The target is a SnoaL-like domain protein from Microbacteriaceae. Its site combines an acidic patch with nearby aromatic and aliphatic side chains and reaches the C-terminus. The binder is a nanobody.

Target sequence: MATTETYDIYDAATVPPVVAQYMVAQGDGTDPETIAQAFTSDAHVNDEGIDYNGEDGVRAWLNKTVGESTYTTTLTGQRQDGPDKWTVIAHLEGDFPGGVVDLPFRFTLRGDKIAKLIIAF

Starting nanobody: EVQLQASGGGLVQAGGSLRLSCAASRSISSFIYMGWYRQAPGKQRELVASITGLDEINYPDSVKGRFAISRDNAENTVYLQMNSLKPEDTAVYYCNTYTYRGGDFWGQGTQVTVSS

Predicted structure:
């Protein structure tokens, strides 16, 4: 049976607060150390096929990626994939070929923190 | 940092075929864009095929119907199948990718020479 991949319209008030906070903070000049507090001490991030693990890995990733974008970003979609699993769709517009792309951010939460984040199509 | 390794170029007679490969050092499933460009002596580099992370494919009219781009995520490789080759297809062919974090990356060129 074929499944249609669909998302609800993004509304920051209806996703977990830590998800909404991360999606804003990554691009608004928030200090990477402050953003790191949103992640569990054993968090796992996979971004562009690269794994970053634990406090040191997440800190390195944040220092590398926060505030680095030349894109305009609009959060356009959300979906709850499980009790502690959420996907947010970031619509990026920039000067790359094609000019637009929808990029999924896939969160696994533990309590009020991010335990896993996968950024991939 | 993404490293791209293009291969498969060579000498071929008009009407022949070649398949170019572009192997990436990381998973291509996360790339916004993968493309093939070519540059002949004295000309500007031009797009000949592209495929996005969502499998949207584009060709210019000059190669449409003759060239086909594809990708193999398990092998981290993008291919360009070139059929019905003409002498005017002679060029150095480059693969390129665009990532949302690192921007623009290019492979080394592979020479394609089509003899009449």
């Amino acid at each position: 049976m074929a499944t249609t991949e669909t998302y609800d319209i993004y509304d920051a008030a209806t996703v977990p607060p830590v998800v909404a906070q991360y999606m804003v903070a990554q691009g608004d000049g928030t200090d990477p150390e402050t953003i790191a507090q949103a992640f569990t001490s054993d968090a796992h991030v996979n971004d562009e096929g690269i794994d970053y693990n634990g406090e040191d890995g997440v800190r390195a990733w944040l220092n590398k990626t926060v505030g680095e974008s030349t894109y305009t970003t609009t959060l356009t979609g959300q979906r709850q994939d499980g009790p502690d699993k959420w996907t947010v769709i970031a619509h990026l517009e920039g000067d790359f070929p094609g000019g637009v792309v929808d990029l999924p951010f896939r969160f696994t939460l533990r309590g009020d923190k991010i335990a896993k984040l996968i950024i991939a199509f | 940092e993404v490293q791209l390794q293009a291969s498969g170029g060579g000498l071929v007679q008009a009407g022949g075929s070649l398949r170019l490969s572009c192997a990436a050092s990381r998973s291509i499933s996360s790339f916004i864009y993968m493309g093939w460009y070519r540059q002949a002596p004295g000309k500007q580099r031009e797009l000949v095929a592209s495929i996005t992370g969502l499998d949207e494919i584009n060709y210019p009219d000059s190669v449409k119907g003759r060239f086909a781009i594809s990708r193999d995520n398990a092998e981290n490789t993008v291919y360009l199948q070139m059929n019905s080759l003409k002498p005017e297809d002679t060029a150095v062919y480059y693969c390129n990718t665009y990532t949302y974090r690192g921007g623009d990356f290019w492979g080394q060129g592979t020479q394609v020479t089509v003899s009449s």

Residues are numbered sequentially along each chain, without an antibody numbering scheme. All structures and binding effects here are computed by a prediction model, not measured in the laboratory.

At the start, the binder's CDR3 uses T99, Y100 and R101 to engage target D47 and E48, while Y98 lies against target Y71, F96 and P97. In CDR1, R26 forms a salt bridge with target E48, and I32 rests on target F96, V101 and F121. CDR2 reaches target F121 through L54. Each step mutates the reference, meaning the best design so far, and is compared with it.

Step 1 is Y98Q in CDR3, which is predicted to be neutral. Glutamine gives up the ring's packing against target Y71, F96 and P97 and only grazes D95 and F96. Binder Y33 and L54 pick up target F96 and V101, respectively, which may compensate. The reference stays.

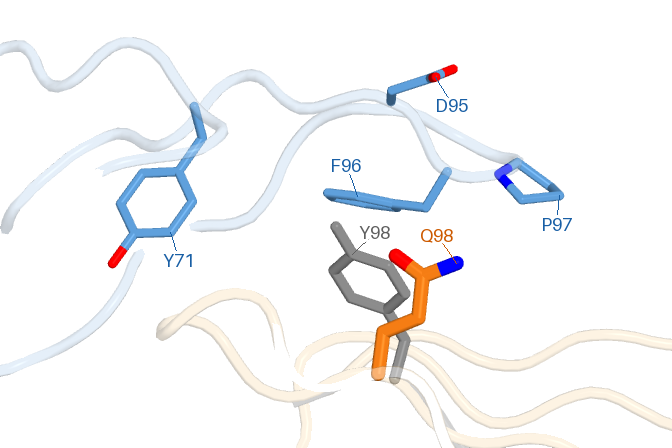
Y98Q beside target Y71, D95, F96 and P97, with the old side chain gray, the new one orange and target residues blue. In every panel, a dashed line is a polar contact in that particular model; a bond that most other predictions lack is treated as absent in the text.

Step 2, R101Y in CDR3, is predicted to be tolerated, without a gain. Tyrosine replaces the salt bridge to target D47 with a hydrogen bond, stays against E48 and T65, and reaches E68. Neighboring binder Y100 loses its backbone hydrogen bonds to target E48 and Y71. A positive charge appears dispensable here, but the mutation is not kept.

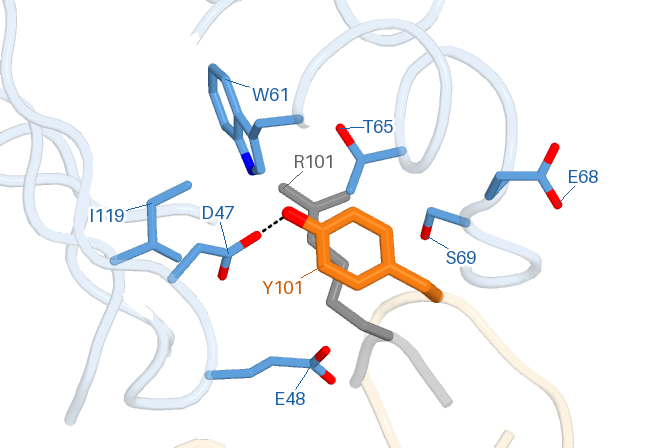
R101Y with target D47, E48, W61, T65 and E68.

Step 3 pairs I32P with Y33K in CDR1 and is expected to give a weaker binder. No reliable pose emerges. The original residues cover target F96, P97, V101 and F121. Proline could distort the loop, and lysine brings charge to a nonpolar surface, but their effects cannot be separated. Both are dropped.

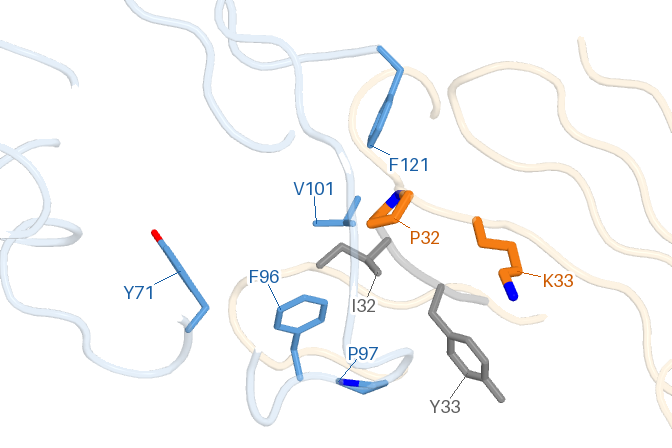
I32P and Y33K with target Y71, F96, P97, V101 and F121.

In step 4, L54F in CDR2 is predicted to be neutral. The ring keeps leucine's contact with target F121 and adds D102, while binder S29 gains a backbone-to-backbone hydrogen bond with F121. Extra hydrophobic bulk seems to offer little here, and the reference is unchanged.

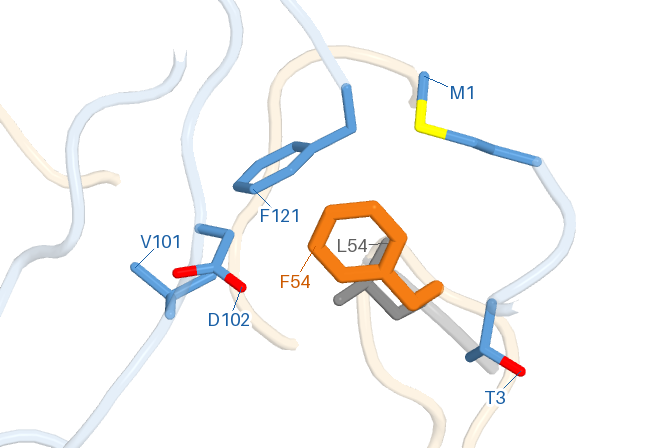
L54F near target V101, D102 and F121.

Step 5 combines F31V in CDR1 with R101Y, and the pair is predicted to be deleterious. The complex cannot be modelled with confidence. Since R101Y alone is tolerated, suspicion falls on F31V or the combination. Binder F31 only brushes target F121, so its contacts do not explain the loss. Neither mutation is retained.

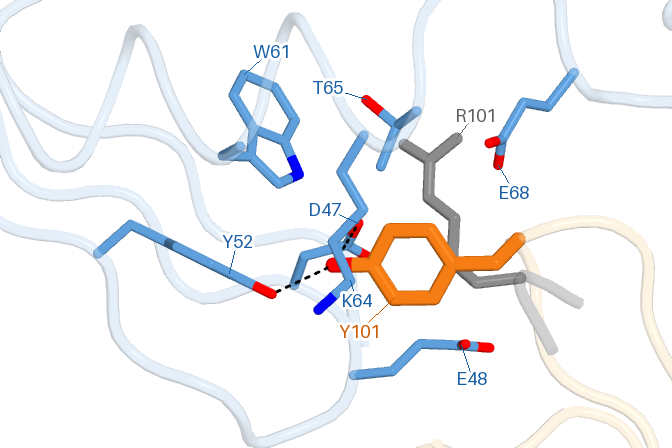
R101Y with target D47, E48, W61, K64, T65 and E68.

Step 6 makes Y33M in CDR1, with a neutral predicted effect. Methionine rests on target P97 as tyrosine does, although binder T99 loses a backbone hydrogen bond to target Y71. A flexible nonpolar chain apparently covers the proline about as well as a ring. Y33 stays in the reference.

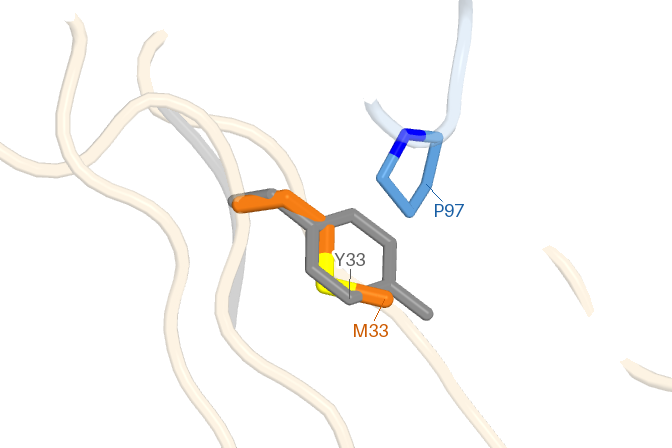
Y33M beside target P97.

Step 7 introduces F31R in CDR1, predicted to be damaging. Again the pose is uncertain. Both replacements of binder F31 now accompany a loss, despite its marginal contact with target F121. The phenylalanine may support the shape of CDR1 itself, and it is left in place.

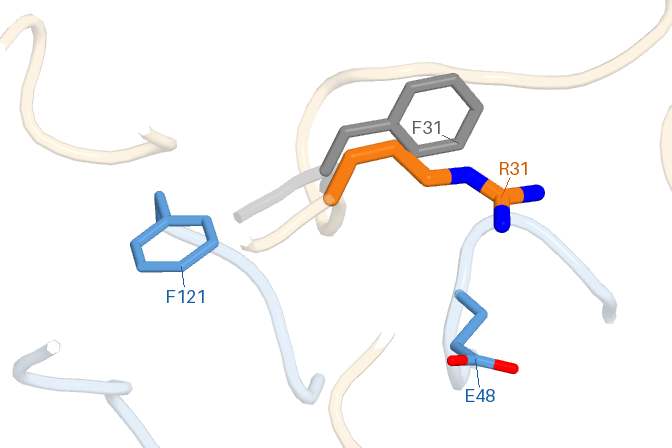
F31R with target E48 and F121.

With step 8, R101K in CDR3, the nanobody is expected to be a weaker binder. Arginine's salt bridge to target D47 and packing on E48 and T65 give way to an unresolved pose. Lysine preserves the charge, yet the tolerated substitute is uncharged tyrosine, suggesting that a broad, flat hydrogen-bond donor matters more than charge. The reference keeps R101.

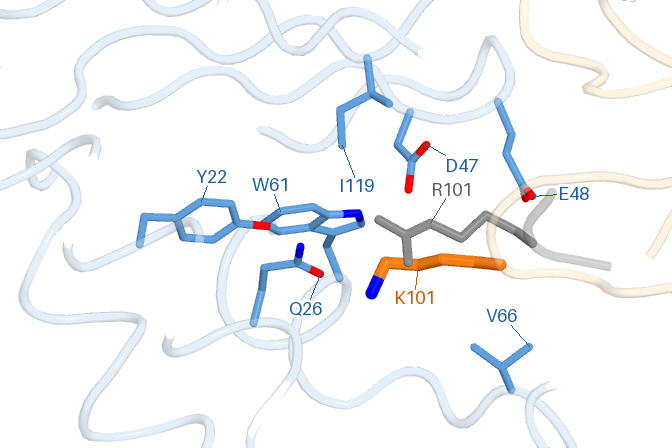
R101K with target Q26, D47, E48, W61 and I119.

Step 9 joins T52N in CDR2 to Y98Q and is predicted to be beneficial. Binder T52 has no consistent contact, whereas N52 just reaches target V100 and V101. Q98 now hydrogen-bonds to target Y71 in place of the ring's packing. Binder I32 gains target Y71 as Y100 loses it, and S29 pairs with the backbone of target F121. Because Y98Q alone is neutral, the gain seems to need N52, by itself or with Q98. This becomes the reference.

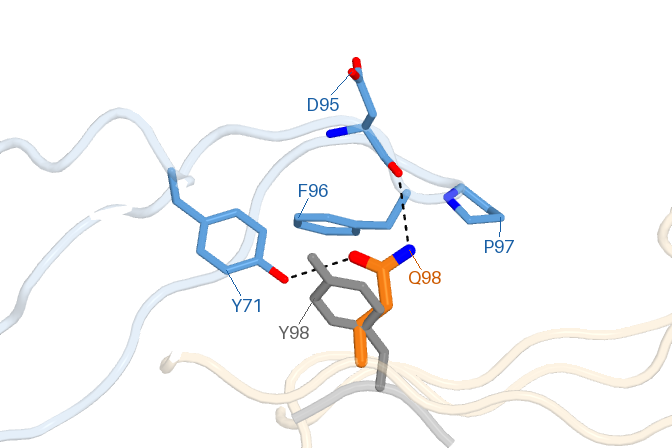
Y98Q with target Y71, D95, F96 and P97.

Step 10 is L54N in CDR2, expected to give a much stronger binder. Asparagine keeps leucine's packing on target V101, D102 and F121 and adds a hydrogen bond to the D102 backbone. Binder N52 settles onto target V101, and Y100 regains target Y71. The amide probably satisfies an exposed backbone group on this strand, which neither leucine nor phenylalanine can do with its side chain. The mutation is carried forward.

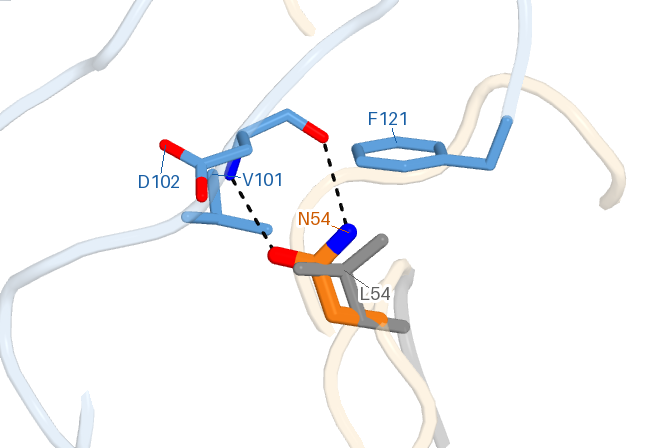
L54N against target V101, D102 and F121.

Step 11, S29N with I32V in CDR1, is predicted to be deleterious. N29 preserves the backbone hydrogen bond to target F121. The shorter V32 holds target Y71, V101 and F121 but loses F96, and binder S50 leaves target P97. Thinner packing may account for the result in this background. The reference holds.

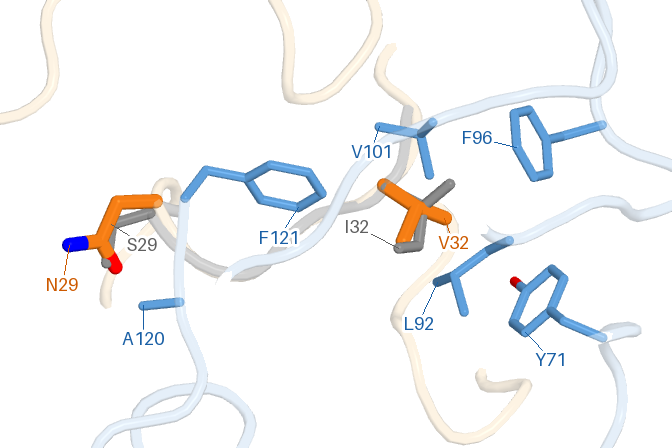
I32V and S29N with target Y71, F96, V101, A120 and F121.

Step 12 brings I32M in CDR1 together with N52V and N54W in CDR2, and is predicted to be severely damaging. M32 loses target Y71 and V101, and V52 moves from target V101 to G98. W54 lies against target T3 and F121, without the hydrogen bond to D102. Release of the strand around V101 is a plausible cause, though no single mutation can be blamed. All are discarded.

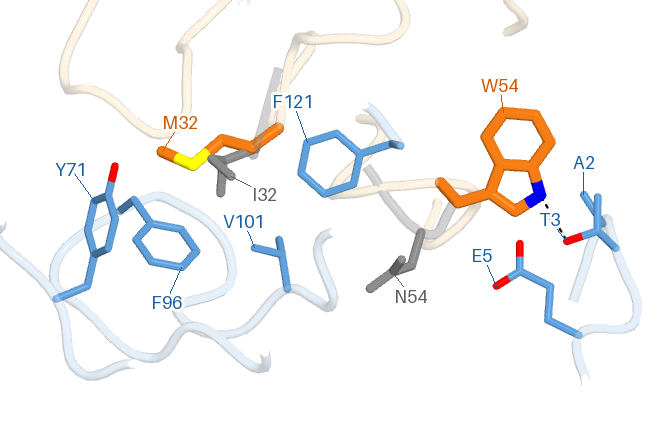
I32M and N54W with target T3, Y71, F96, V101 and F121.

In step 13, Y33V, G53W and Y100V, one in each CDR, are expected to make a far weaker binder. The pose shifts. V33 keeps target P97 but loses F96, and W53 occupies target V101, D102 and F121 while binder I32 loses F121. Binder V100 gives up tyrosine's reach to target L92, L103, F105 and I119, along with the backbone bond to E48. Crowding in CDR2 and an underfilled pocket could both contribute. The reference is kept.

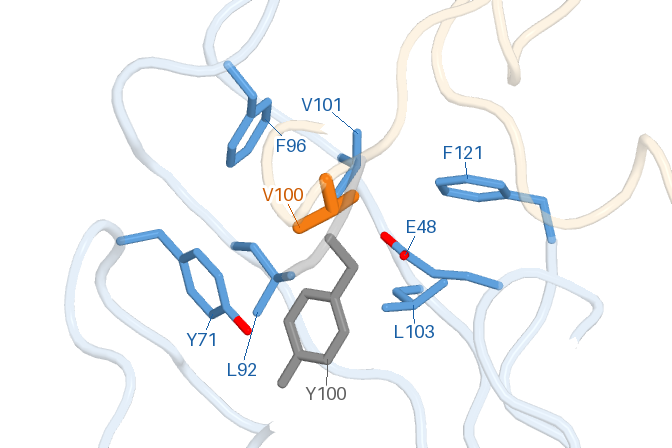
Y100V with target E48, Y71, L92, F96 and L103.

Step 14 couples S29N in CDR1 with I57L in CDR2 and is predicted to be tolerated, with no net change. The bond from position 29 to target F121 survives, as it uses only backbone atoms. Neither residue at 57 makes a lasting target contact. Binder Q98 loses a hydrogen bond to the target D95 backbone at no apparent cost. Neither mutation is adopted.

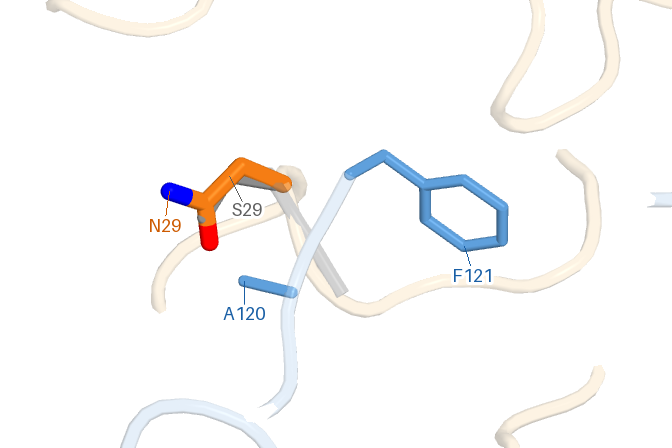
S29N beside target A120 and F121.

Step 15 tests I32Y in CDR1 and G53A in CDR2, a pair predicted to be strongly deleterious. Y32 trades target Y71 for L92, and A53 presses on target F121, which glycine scarcely meets. Binder N54 loses its packing on target D102, and R26 its salt bridge with target E48. Added bulk at either position may push the loops out of place. The reference stands.

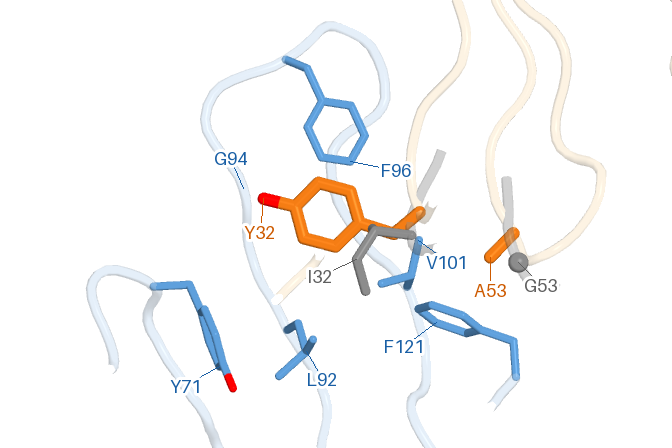
I32Y and G53A with target Y71, L92, F96, V101 and F121.

Step 16 combines S29N and I32V with E56I in CDR2 and is predicted to be advantageous. N29 keeps its backbone bond, and V32 now covers target F96, V101 and F121, leaving Y71. Binder Q98 gains target P97 and T99 packs against target E48, although R26 loses its salt bridge. Only E56I distinguishes this design from step 11, so it makes the difference in this background. E56 skims target V100 and I56 has no stable contact, so the effect seems indirect, perhaps from removing a negative charge near an acidic target. All three mutations enter the reference.

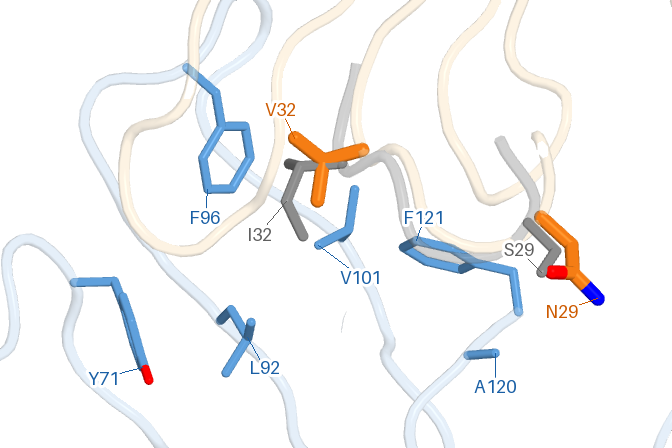
I32V and S29N with target Y71, L92, F96, V101 and F121.

Step 17 applies N29D and S30I in CDR1 with Y100R in CDR3, and the set is predicted to be neutral. D29 retains the backbone bond to target F121, and I30 touches target E48 as serine does. R100 forms salt bridges with target D47 and E48, hydrogen-bonds to Y71, and still lies along L92 and L103, though it loses I119. Binder T99 loses its hydrogen bond to target E48. Like tyrosine, arginine seems long enough to serve both the nonpolar pocket and its acidic rim. The reference does not change.

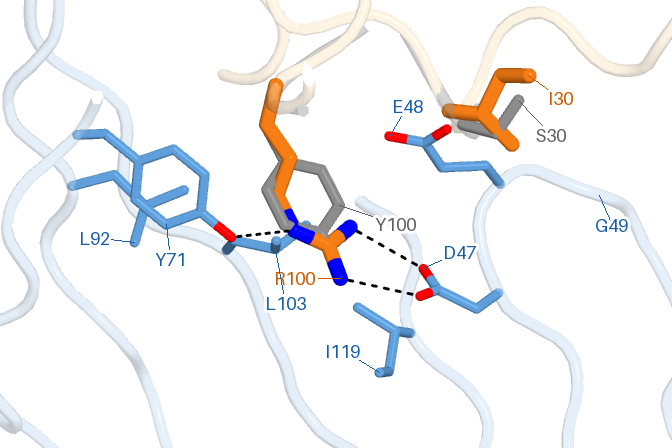
Y100R and S30I with target D47, E48, Y71, L92, L103 and I119.

Step 18 makes S30D, G53L and T99I, one per CDR, and is expected to yield a much weaker binder. No dependable pose is found. D30 would place a negative charge beside target E48, I99 lacks the hydroxyl that can bond to that glutamate, and L53 adds bulk near target V101 and F121. Any of these could be responsible, and none is kept.

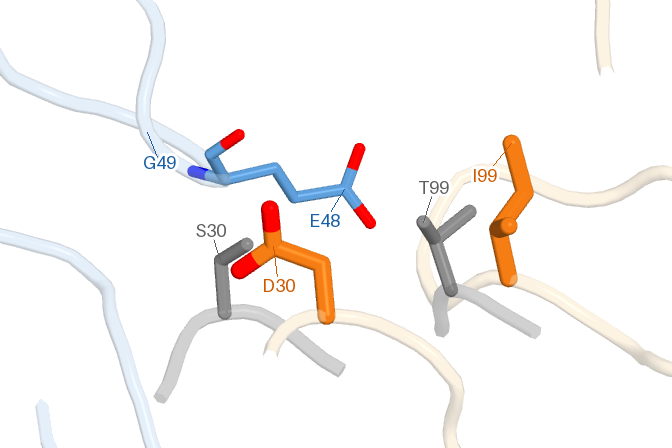
S30D and T99I with target E48 and G49.

The best design overall is the step 16 reference, carrying S29N, I32V, T52N, L54N, E56I and Y98Q. Its interface is confidently modelled, and it is expected to be a much stronger binder than the starting nanobody.

Final nanobody: EVQLQASGGGLVQAGGSLRLSCAASRSINSFVYMGWYRQAPGKQRELVASINGNDIINYPDSVKGRFAISRDNAENTVYLQMNSLKPEDTAVYYCNTQTYRGGDFWGQGTQVTVSS

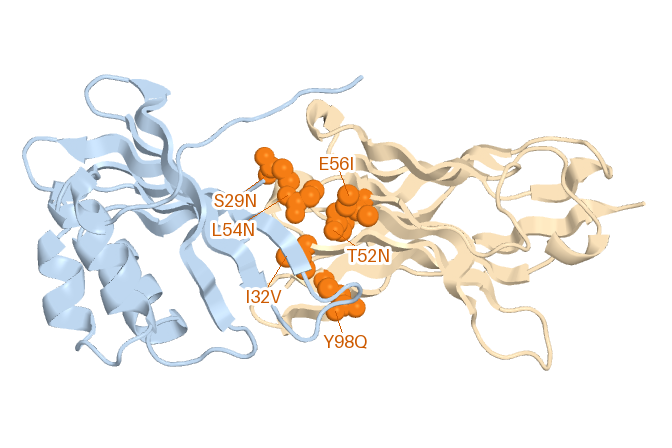
The final complex, with the target pale blue, the binder pale orange and side chains that differ from the start as orange spheres.

Against this target, the predictions favor hydrogen-bond donors around target D47 and E48, supplied by binder R26, T99, Y100 and R101. Binder position 100 suits a long side chain, tyrosine or arginine, that also reaches target Y71, L92 and L103. Position 101 accepts arginine or tyrosine, but not lysine.

On the nonpolar side, they favor a compact branched residue at binder position 32 against target F96, V101 and F121, tyrosine or methionine at 33 over target P97, and a backbone pairing between position 29 and target F121. The clearest single gain is asparagine at binder position 54, bonding to the target D102 backbone. It is best accompanied by N52, Q98 and, in the final background, isoleucine instead of glutamate at 56.

The predictions argue against replacing binder F31. They also disfavor enlarging binder G53, placing proline or bulkier residues at 32, shortening Y100 and setting an acid beside target E48, although these mutations appear only in combinations and their individual costs remain uncertain.